Interviewer: The target is ribosomal-protein-S18-alanine N-acetyltransferase from Arcobacteraceae.

Target sequence: MLRYANFEDLNTLFSIENEVFTKFDSPLSLANFKYHIKKKQIILIEENKEVCAYLLFFNYKNTIRLYSLAVSKKHSNKGLATSLLNYSIELAKKSNKNLTLEVRVSNEKAKSIYIKLGFKVIKTLEEYYLDKEDAFKMILKA

Starting minibinder: DLEEEFLEELREYKKNRKPFPDQPPKIKNFLRKNGLDPDDEDFDTDQYSEEDLKEIAKMLAEYLAQ

A model of the two together, with the target as the first chain:
């Protein structure tokens, strides 16, 4: 079941974030999650009363920027990331906005998923991550 | 007061619609997490209310105090 996060989800979101990301990814804090929950900028997938995955986005005037996408390791390979991405694509279509994201240049699996969904690389961001890996900036135009 | 200094900077940024000036990596990454990325050409301050700026300034001050 896909839904917006609420404050009861706070500790679970934080736990998934720290399971999936390292310090070099600059992971979100509890305060960050609380703020974005209040702004209604976090969608998640819940199955059997367990939060399995989430997507955090920024809702700008003309663009939705996908900032964080995480799937718990327990629920990997179930198409949950694609389900969250498809929802964000529909949200962008409804609001006539472009959809953007950044991905590590080494993350070929994630890049392949985004390309299949219609995203295109528009530039390389040098030393974007704390370990100095570059990112691809990708866009899906409305 | 560090929180008040950040709040005033955020107010000036919103008012003048200018990109943030260069920030140390720790501050720059904090701004990214909250959708205030100065390197993002799509960034738009209009959706940030005064209450949002106060909360973001408070979070930044607490982050730097750790």
């Amino acid at each position: 079941m896909l839904r917006y996060a609420n404050f009861e989800d706070l500790n679970t979101l934080f736990s998934i974030e720290n399971e999936v990301f390292t310090k070099f990814d600059s992971p979100l804090s509890l305060a960050n999650f609380k703020y974005h929950i209040k702004k209604k900028q976090i969608i998640l997938i819940e199955e059997n009363k367990e939060v399995c995955a989430y997507l955090l986005f920024f809702n700008y005037k003309n663009t939705i920027r996908l900032y964080s996408l995480a799937v718990s390791k327990k629920h990997s390979n179930k198409g949950l990331a694609t389900s969250l991405l498809n929802y964000s694509i529909e949200l962008a279509k409804k609001s006539n906005k472009n959809l953007t994201l950044e991905v590590r240049v080494s993350n070929e699996k994630a890049k392949s998923i985004y390309i299949k969904l219609g995203f295109k690389v528009i530039k390389t961001l040098e030393e974007y991550y704390l370990d100095k890996e570059d990112a691809f900036k990708m866009i899906l135009k409305a | 007061d560090l929180e008040e200094e950040f709040l005033e900077e955020l107010r000036e940024y919103k008012k003048n619609r200018k990109p943030f000036p260069d920030q140390p990596p720790k501050i720059k990454n904090f701004l990214r997490k909250n959708g205030l990325d100065p390197d993002d050409e799509d960034f738009d301050t209009d959706q940030y209310s005064e209450e949002d700026l106060k909360e973001i300034a408070k979070m930044l001050a607490e982050y730097l105090a750790q």

Designer: All the structures and binding changes here are computed predictions, with nothing measured in the lab.

Interviewer: Which direction does predicted binding move with the binder swaps Asp52→Pro/Glu55→Lys?

Designer: Sharply downward. In the binder's third helix, Asp52 and Glu55 originally form salt bridges with target Lys39 and Lys38. The variant has no reliable pose, but proline may distort the helix, and the new lysine may repel the target's lysines.

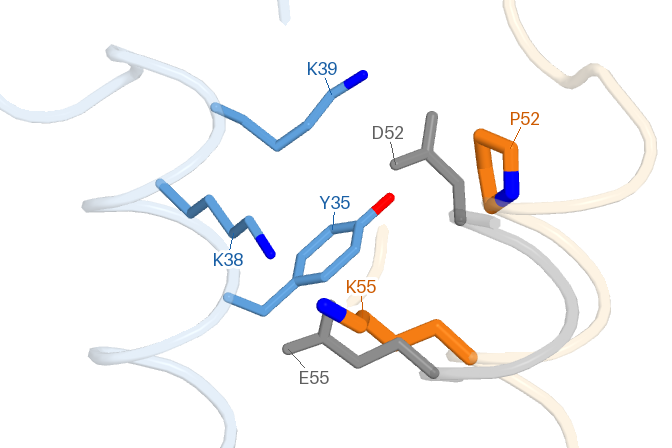
Asp52→Pro/Glu55→Lys near target Tyr35, Lys38 and Lys39, with old side chains gray, new ones orange and target residues blue. Here and below, any dashes link polar atoms that lie close in one sampled model; the text follows the consensus of the predictions, so the two can differ.

Interviewer: Is Asp42→Tyr/Asp44→Tyr predicted to make the better binder?

Designer: No, a comparable one. In the binder's loop, Tyr42 keeps the contact with target Thr63 and also reaches Thr100, Ile122, Lys137 and Ile139. Position 44 rests against target Lys61 either way. The extra packing brings no evident benefit.

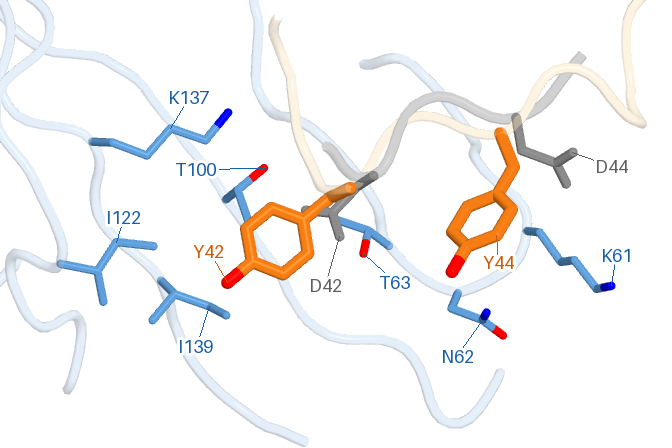
Asp42→Tyr/Asp44→Tyr with target Lys61, Thr63, Thr100, Ile122, Lys137 and Ile139.

Interviewer: Is binding gained or reduced with Asp44→Tyr/Asp52→Gln?

Designer: Reduced, in the prediction. The aspartates meet target Lys61 and Lys39, but their replacements cannot be placed with confidence. Since the previous trial tolerates Tyr44, suspicion falls on Gln52, though it isn't isolated.

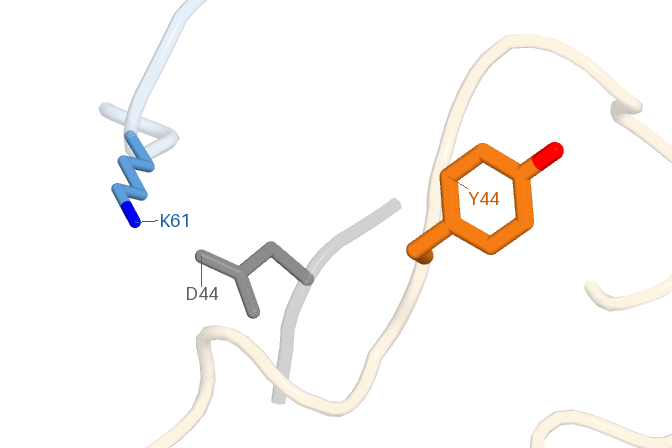
Asp44→Tyr beside target Lys61.

Interviewer: Does Asp40→Tyr/Asp52→Pro lose or gain affinity?

Designer: It loses a great deal of predicted affinity, and its pose is uncertain. The swaps remove loop Asp40's salt bridges to target Arg65 and Lys137, and binder Asp52's to target Lys39. Both variants with Pro52 fare badly, which fits a disrupted helix.

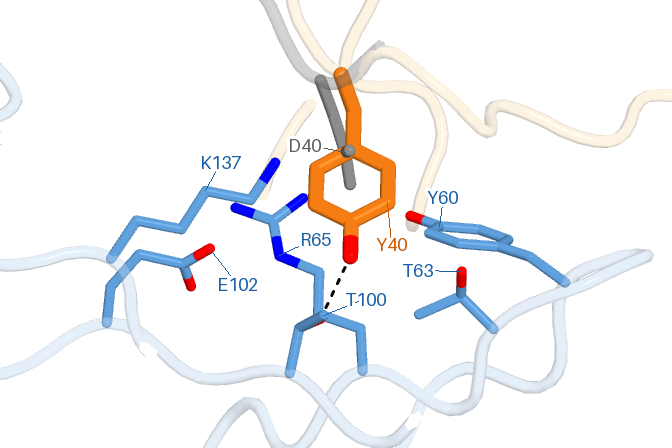
Asp40→Tyr among target Tyr60, Arg65, Thr100 and Lys137.

Interviewer: Which way does binding move with Asp40→Trp/Phe43→Met?

Designer: Nowhere; the prediction stays about flat. Trp40 gives up the salt bridges but lies against target Tyr60, Arg65, Thr100 and Lys137, so its broad ring may compensate for the missing charge. In the same loop, Met43 touches target Tyr60, as phenylalanine does.

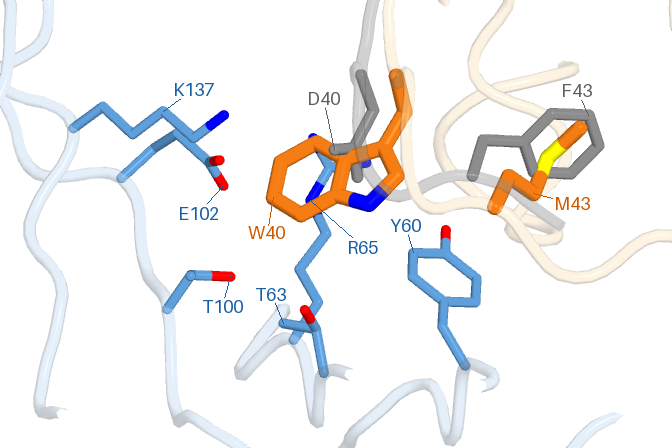
Asp40→Trp/Phe43→Met with target Tyr60, Arg65, Thr100 and Lys137.

Interviewer: Is the Asn34→His/Gln47→Val variant the better binder?

Designer: No, predicted comparable. Asn34, in the binder's second helix, only grazes the target, whereas histidine hydrogen-bonds to target Asn32 and leans on Tyr35. Loop residue 47 keeps its contact with target Tyr60. The added contacts don't yield a gain, so the starting sequence remains the working design.

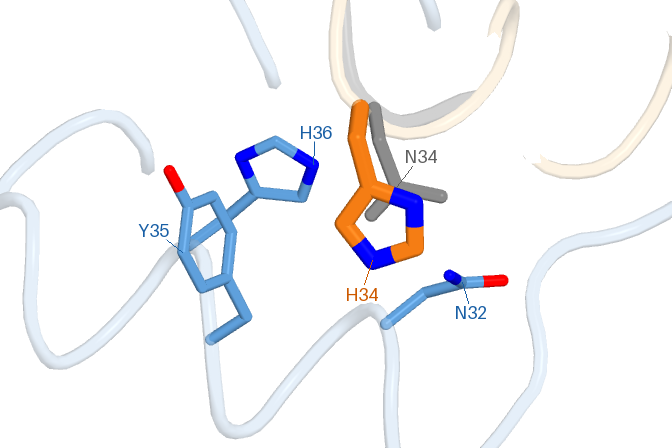
Asn34→His near target Asn32, Tyr35 and His36.

Interviewer: Is binding gained or reduced with Arg32→Trp/Gly35→Pro/Phe43→Met?

Designer: Greatly reduced in the prediction, with no dependable pose. Originally, Arg32 in the binder's second helix lies against target Tyr128 and hydrogen-bonds to its backbone, while the backbone of Gly35 in the binder's loop bonds to target Tyr60. Met43 is tolerated earlier, which points toward the lost arginine or a rigid proline replacing flexible glycine.

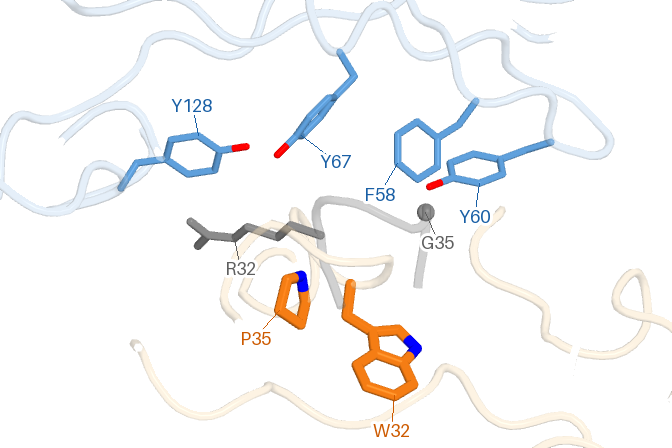
Arg32→Trp/Gly35→Pro with target Phe58, Tyr60, Tyr67 and Tyr128.

Interviewer: Does Phe43→Ser/Gln47→Val lose or gain affinity relative to the working design?

Designer: It gains predicted affinity and becomes the working design. Both positions still touch target Tyr60. Nearby, binder Asp42 gains a salt bridge to target Lys137, while binder Asp44 meets target Tyr60 and hydrogen-bonds to the backbone of Lys61. Smaller side chains may let the loop settle more favorably, but the credit belongs to the pair.

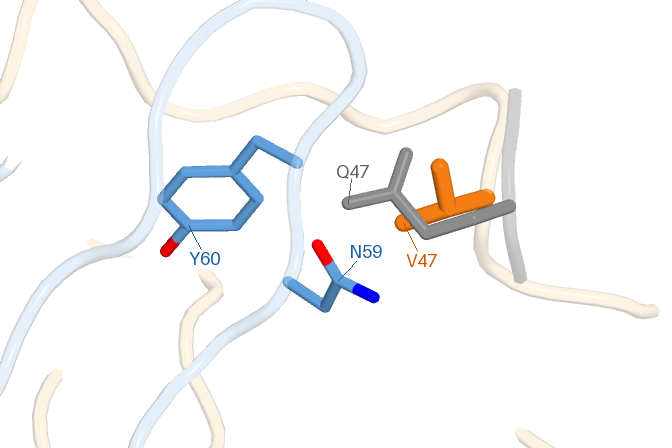
Gln47→Val beside target Asn59 and Tyr60.

Interviewer: From there, which direction does predicted binding move with Gly35→Met/Asp42→Leu?

Designer: Far downward. Met35 keeps the backbone bond to target Tyr60, but Leu42 loses the aspartate's hold on target Thr63 and Lys137. Binder Asp37 also loses its salt bridge to target Arg65, suggesting a wider disturbance of the loop.

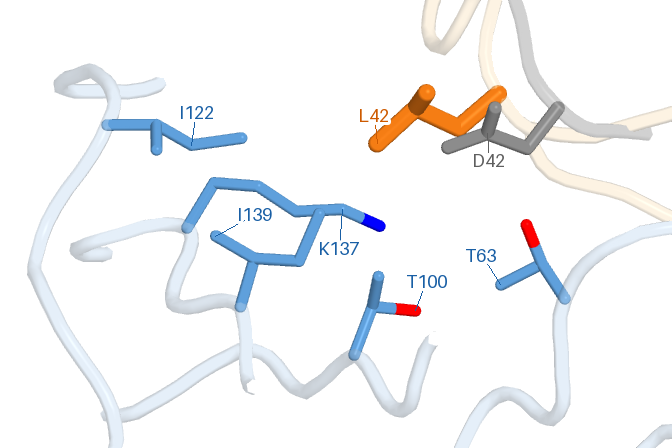
Asp42→Leu among target Thr63, Thr100, Ile122 and Lys137.

Interviewer: Is Phe6→Leu/Ser43→Val predicted to bind better?

Designer: Yes, and both swaps join the working design. Position 6, in the first helix, has no lasting target contact either way. Val43 touches target Tyr60 as serine does, and its small nonpolar side chain may suit the ring better. The contacts don't explain the gain, which comes despite binder Asp42 losing its bridge to target Lys137.

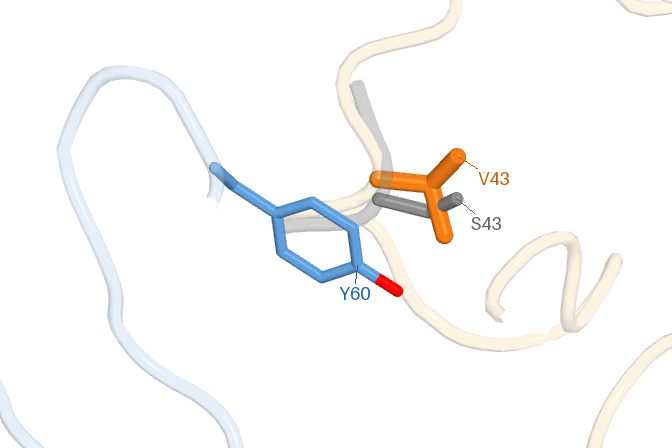
Ser43→Val beside target Tyr60.

Interviewer: Is binding gained or reduced with Asn34→Ile/Asp52→Ala?

Designer: Neither; the prediction is about unchanged. Position 34 still only skims the target. Ala52 gives up a hydrogen bond to target Tyr35 and the salt bridge to Lys39, so that bridge appears dispensable here.

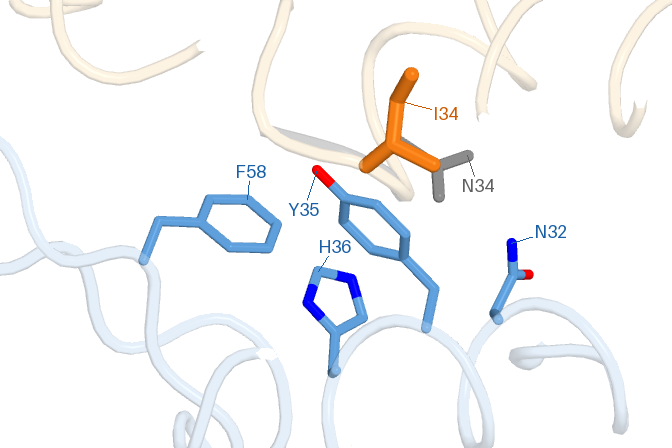
Asn34→Ile near target Asn32, Tyr35, His36 and Phe58.

Interviewer: Does Asp42→Ser/Val47→Asp lose or gain affinity?

Designer: It loses predicted affinity. Ser42 keeps target Thr63 and adds Tyr60. Asp47 makes a backbone hydrogen bond to target Lys39, which valine only brushes, while binder Asp52 loses its bond to target Tyr35. Removing the charge at 42 or the nonpolar group at 47 could be responsible.

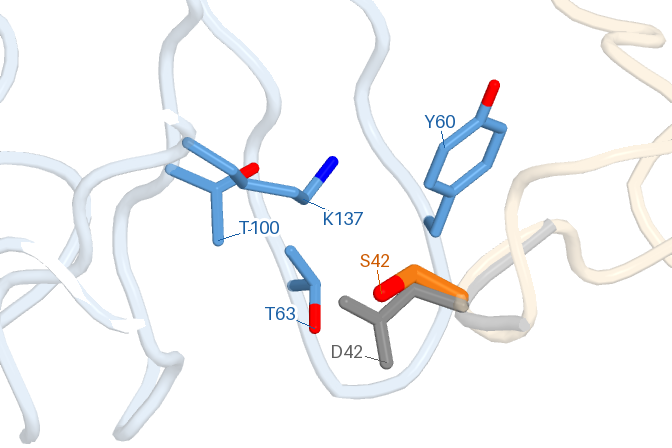
Asp42→Ser with target Tyr60, Thr63, Thr100 and Lys137.

Interviewer: Which way does computed binding move with Arg32→Leu/Asp52→Val?

Designer: Steeply downward. Leu32 touches target Tyr67 but loses arginine's packing and hydrogen bond at Tyr128. Val52 retains only packing against target Tyr35. Since Ala52 is tolerated, losing Arg32 is a likely cause, although valine also suits helices less well than alanine.

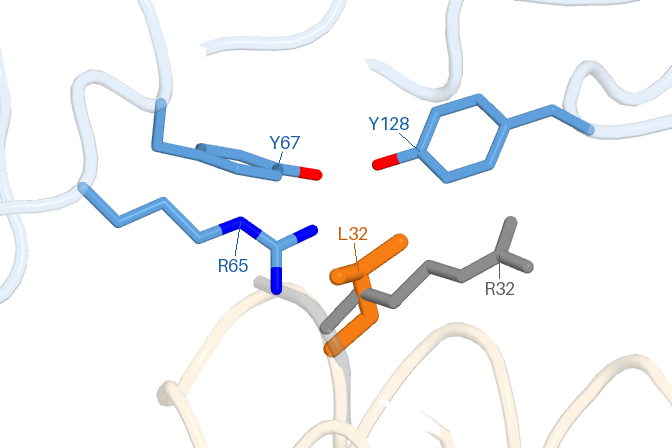
Arg32→Leu near target Arg65, Tyr67 and Tyr128.

Interviewer: Is the Phe20→Pro/Val43→Ser variant the better binder?

Designer: No, predicted worse. Loop position 20 has no persistent target contact, and position 43 still meets target Tyr60. Binder Asp42 regains its bridge to target Lys137, while binder Asp52 stops packing against target Tyr35. The result fits a preference for valine at 43 without isolating it.

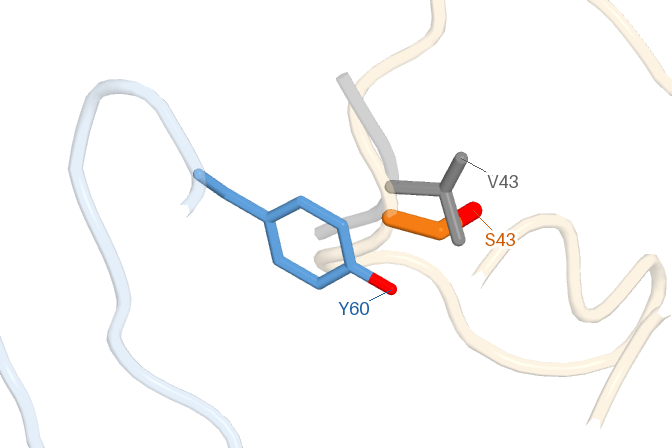
Val43→Ser beside target Tyr60.

Interviewer: Is predicted binding gained or reduced with Phe20→Pro/Gln23→Met/Tyr48→Phe?

Designer: Gained, and all three enter the working design. Loop positions 20 and 23 make no regular target contact. Tyr48 only grazes target Tyr35 and Tyr60, whereas phenylalanine settles against Tyr60. Binder Val47 also meets that ring again, and binder Asp42 recovers its bridge to target Lys137. Dropping the hydroxyl may allow snugger packing, though the other swaps could contribute.

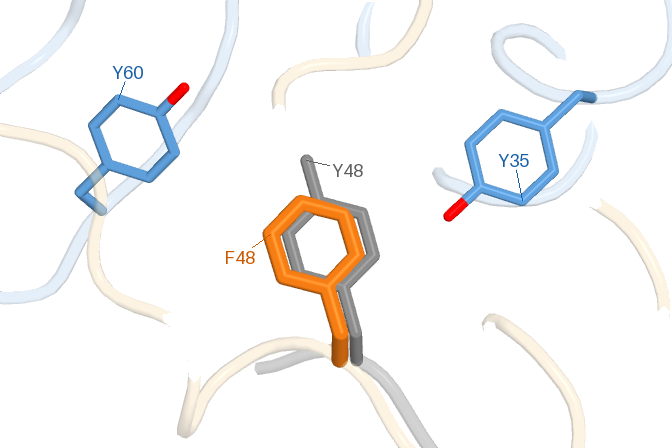
Tyr48→Phe with target Tyr35 and Tyr60.

Interviewer: Does Asn34→His/Ile56→Leu lose or gain affinity?

Designer: It is expected to lose affinity. His34 again engages target Asn32 and Tyr35, and position 56, in the binder's third helix, touches target Tyr35 either way. Histidine is tolerated earlier, so isoleucine's shape may matter, but no lost contact explains the drop.

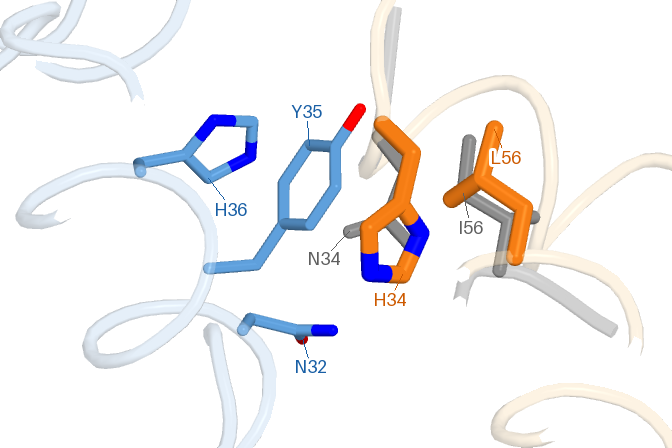
Asn34→His/Ile56→Leu near target Asn32, Tyr35 and His36.

Interviewer: Which direction does modelled binding move with Arg32→Met/Met59→Phe?

Designer: Downward. Met32 loses arginine's contacts with target Tyr67 and Tyr128. In the third helix, Phe59 keeps target Tyr35 but trades Ala31 for Lys34. Binder Asp44 also loses target Tyr60 and its bond to Lys61, suggesting that the binder shifts.

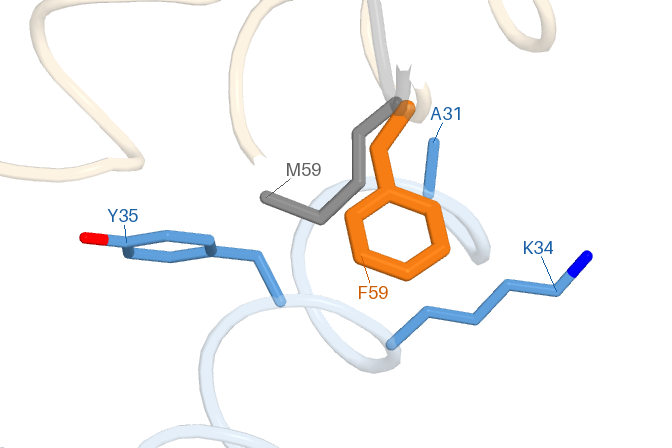
Met59→Phe with target Ala31, Lys34 and Tyr35, the old binder overlaid on the new pose.

Interviewer: Is Arg32→Glu/Asp52→Glu predicted to bind better?

Designer: No, far worse, and no trustworthy pose emerges. Binder Arg32 sits near target Arg65, so reversing its charge might look attractive, but arginine's contacts with target Tyr67 and Tyr128 probably outweigh that repulsion. Glu52 keeps the charge that pairs with target Lys39, though its extra length could also hurt.

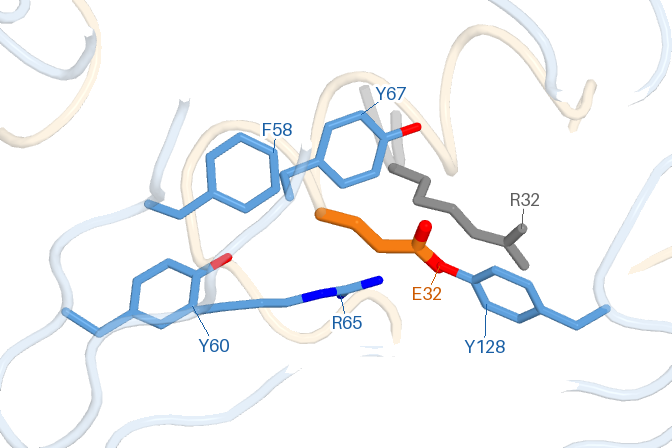
Arg32→Glu near target Arg65, Tyr67 and Tyr128, the variant overlaid on the earlier design's pose.

Interviewer: Is binding gained or reduced with Lys33→Tyr/Glu41→Trp/Asp42→Val?

Designer: Greatly reduced, by prediction. In the second helix, Tyr33 keeps lysine's contacts with target Ser26, Leu28 and His36, but loses Asn32 and the bond to Pro27's backbone. Loop Trp41 trades a salt bridge to target Lys123 for packing against Ile122 and Lys137. Val42 loses the bridge to target Lys137, and binder Asp37 the one to target Arg65. Shedding so much charge pairing plausibly explains the fall.

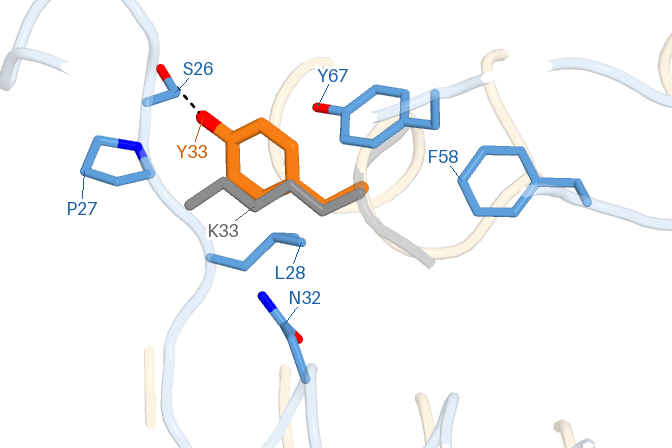
Lys33→Tyr among target Ser26, Pro27, Leu28 and Asn32.

Interviewer: Which design comes out best overall?

Designer: The one carrying Phe6→Leu/Phe20→Pro/Gln23→Met/Phe43→Val/Gln47→Val/Tyr48→Phe. It has a confidently modelled interface and is predicted to bind far better than the start.

Final sequence: DLEEELLEELREYKKNRKPPPDMPPKIKNFLRKNGLDPDDEDVDTDVFSEEDLKEIAKMLAEYLAQ

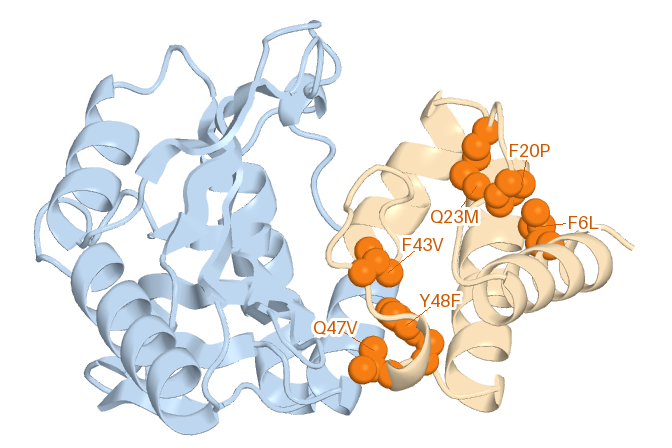
The final complex, with the target pale blue, the binder pale orange and side chains that differ from the start as orange spheres.

Interviewer: What does this target want from a binder?

Designer: The predictions favor keeping binder Arg32 against target Tyr67 and Tyr128, binder Lys33 reaching target Ser26 and Pro27, and glycine at binder position 35. They favor an acidic loop, with Asp37, Asp40, Glu41 and Asp42 facing target Arg65, Lys123 and Lys137, although binder Trp40 and Tyr42 are tolerated. Around target Tyr60, they favor the binder's nonpolar Val43, Val47 and Phe48. In the third helix, Ile56 and Met59 cover target Tyr35, while binder Asp52 and Glu55 pair with target Lys39 and Lys38.

They disfavor variants that replace Arg32, put proline at 35 or 52, or break Asp37's bridge to target Arg65, and extra contacts alone bring no assured gain. Because the swaps come in groups, each single-position preference remains an inference.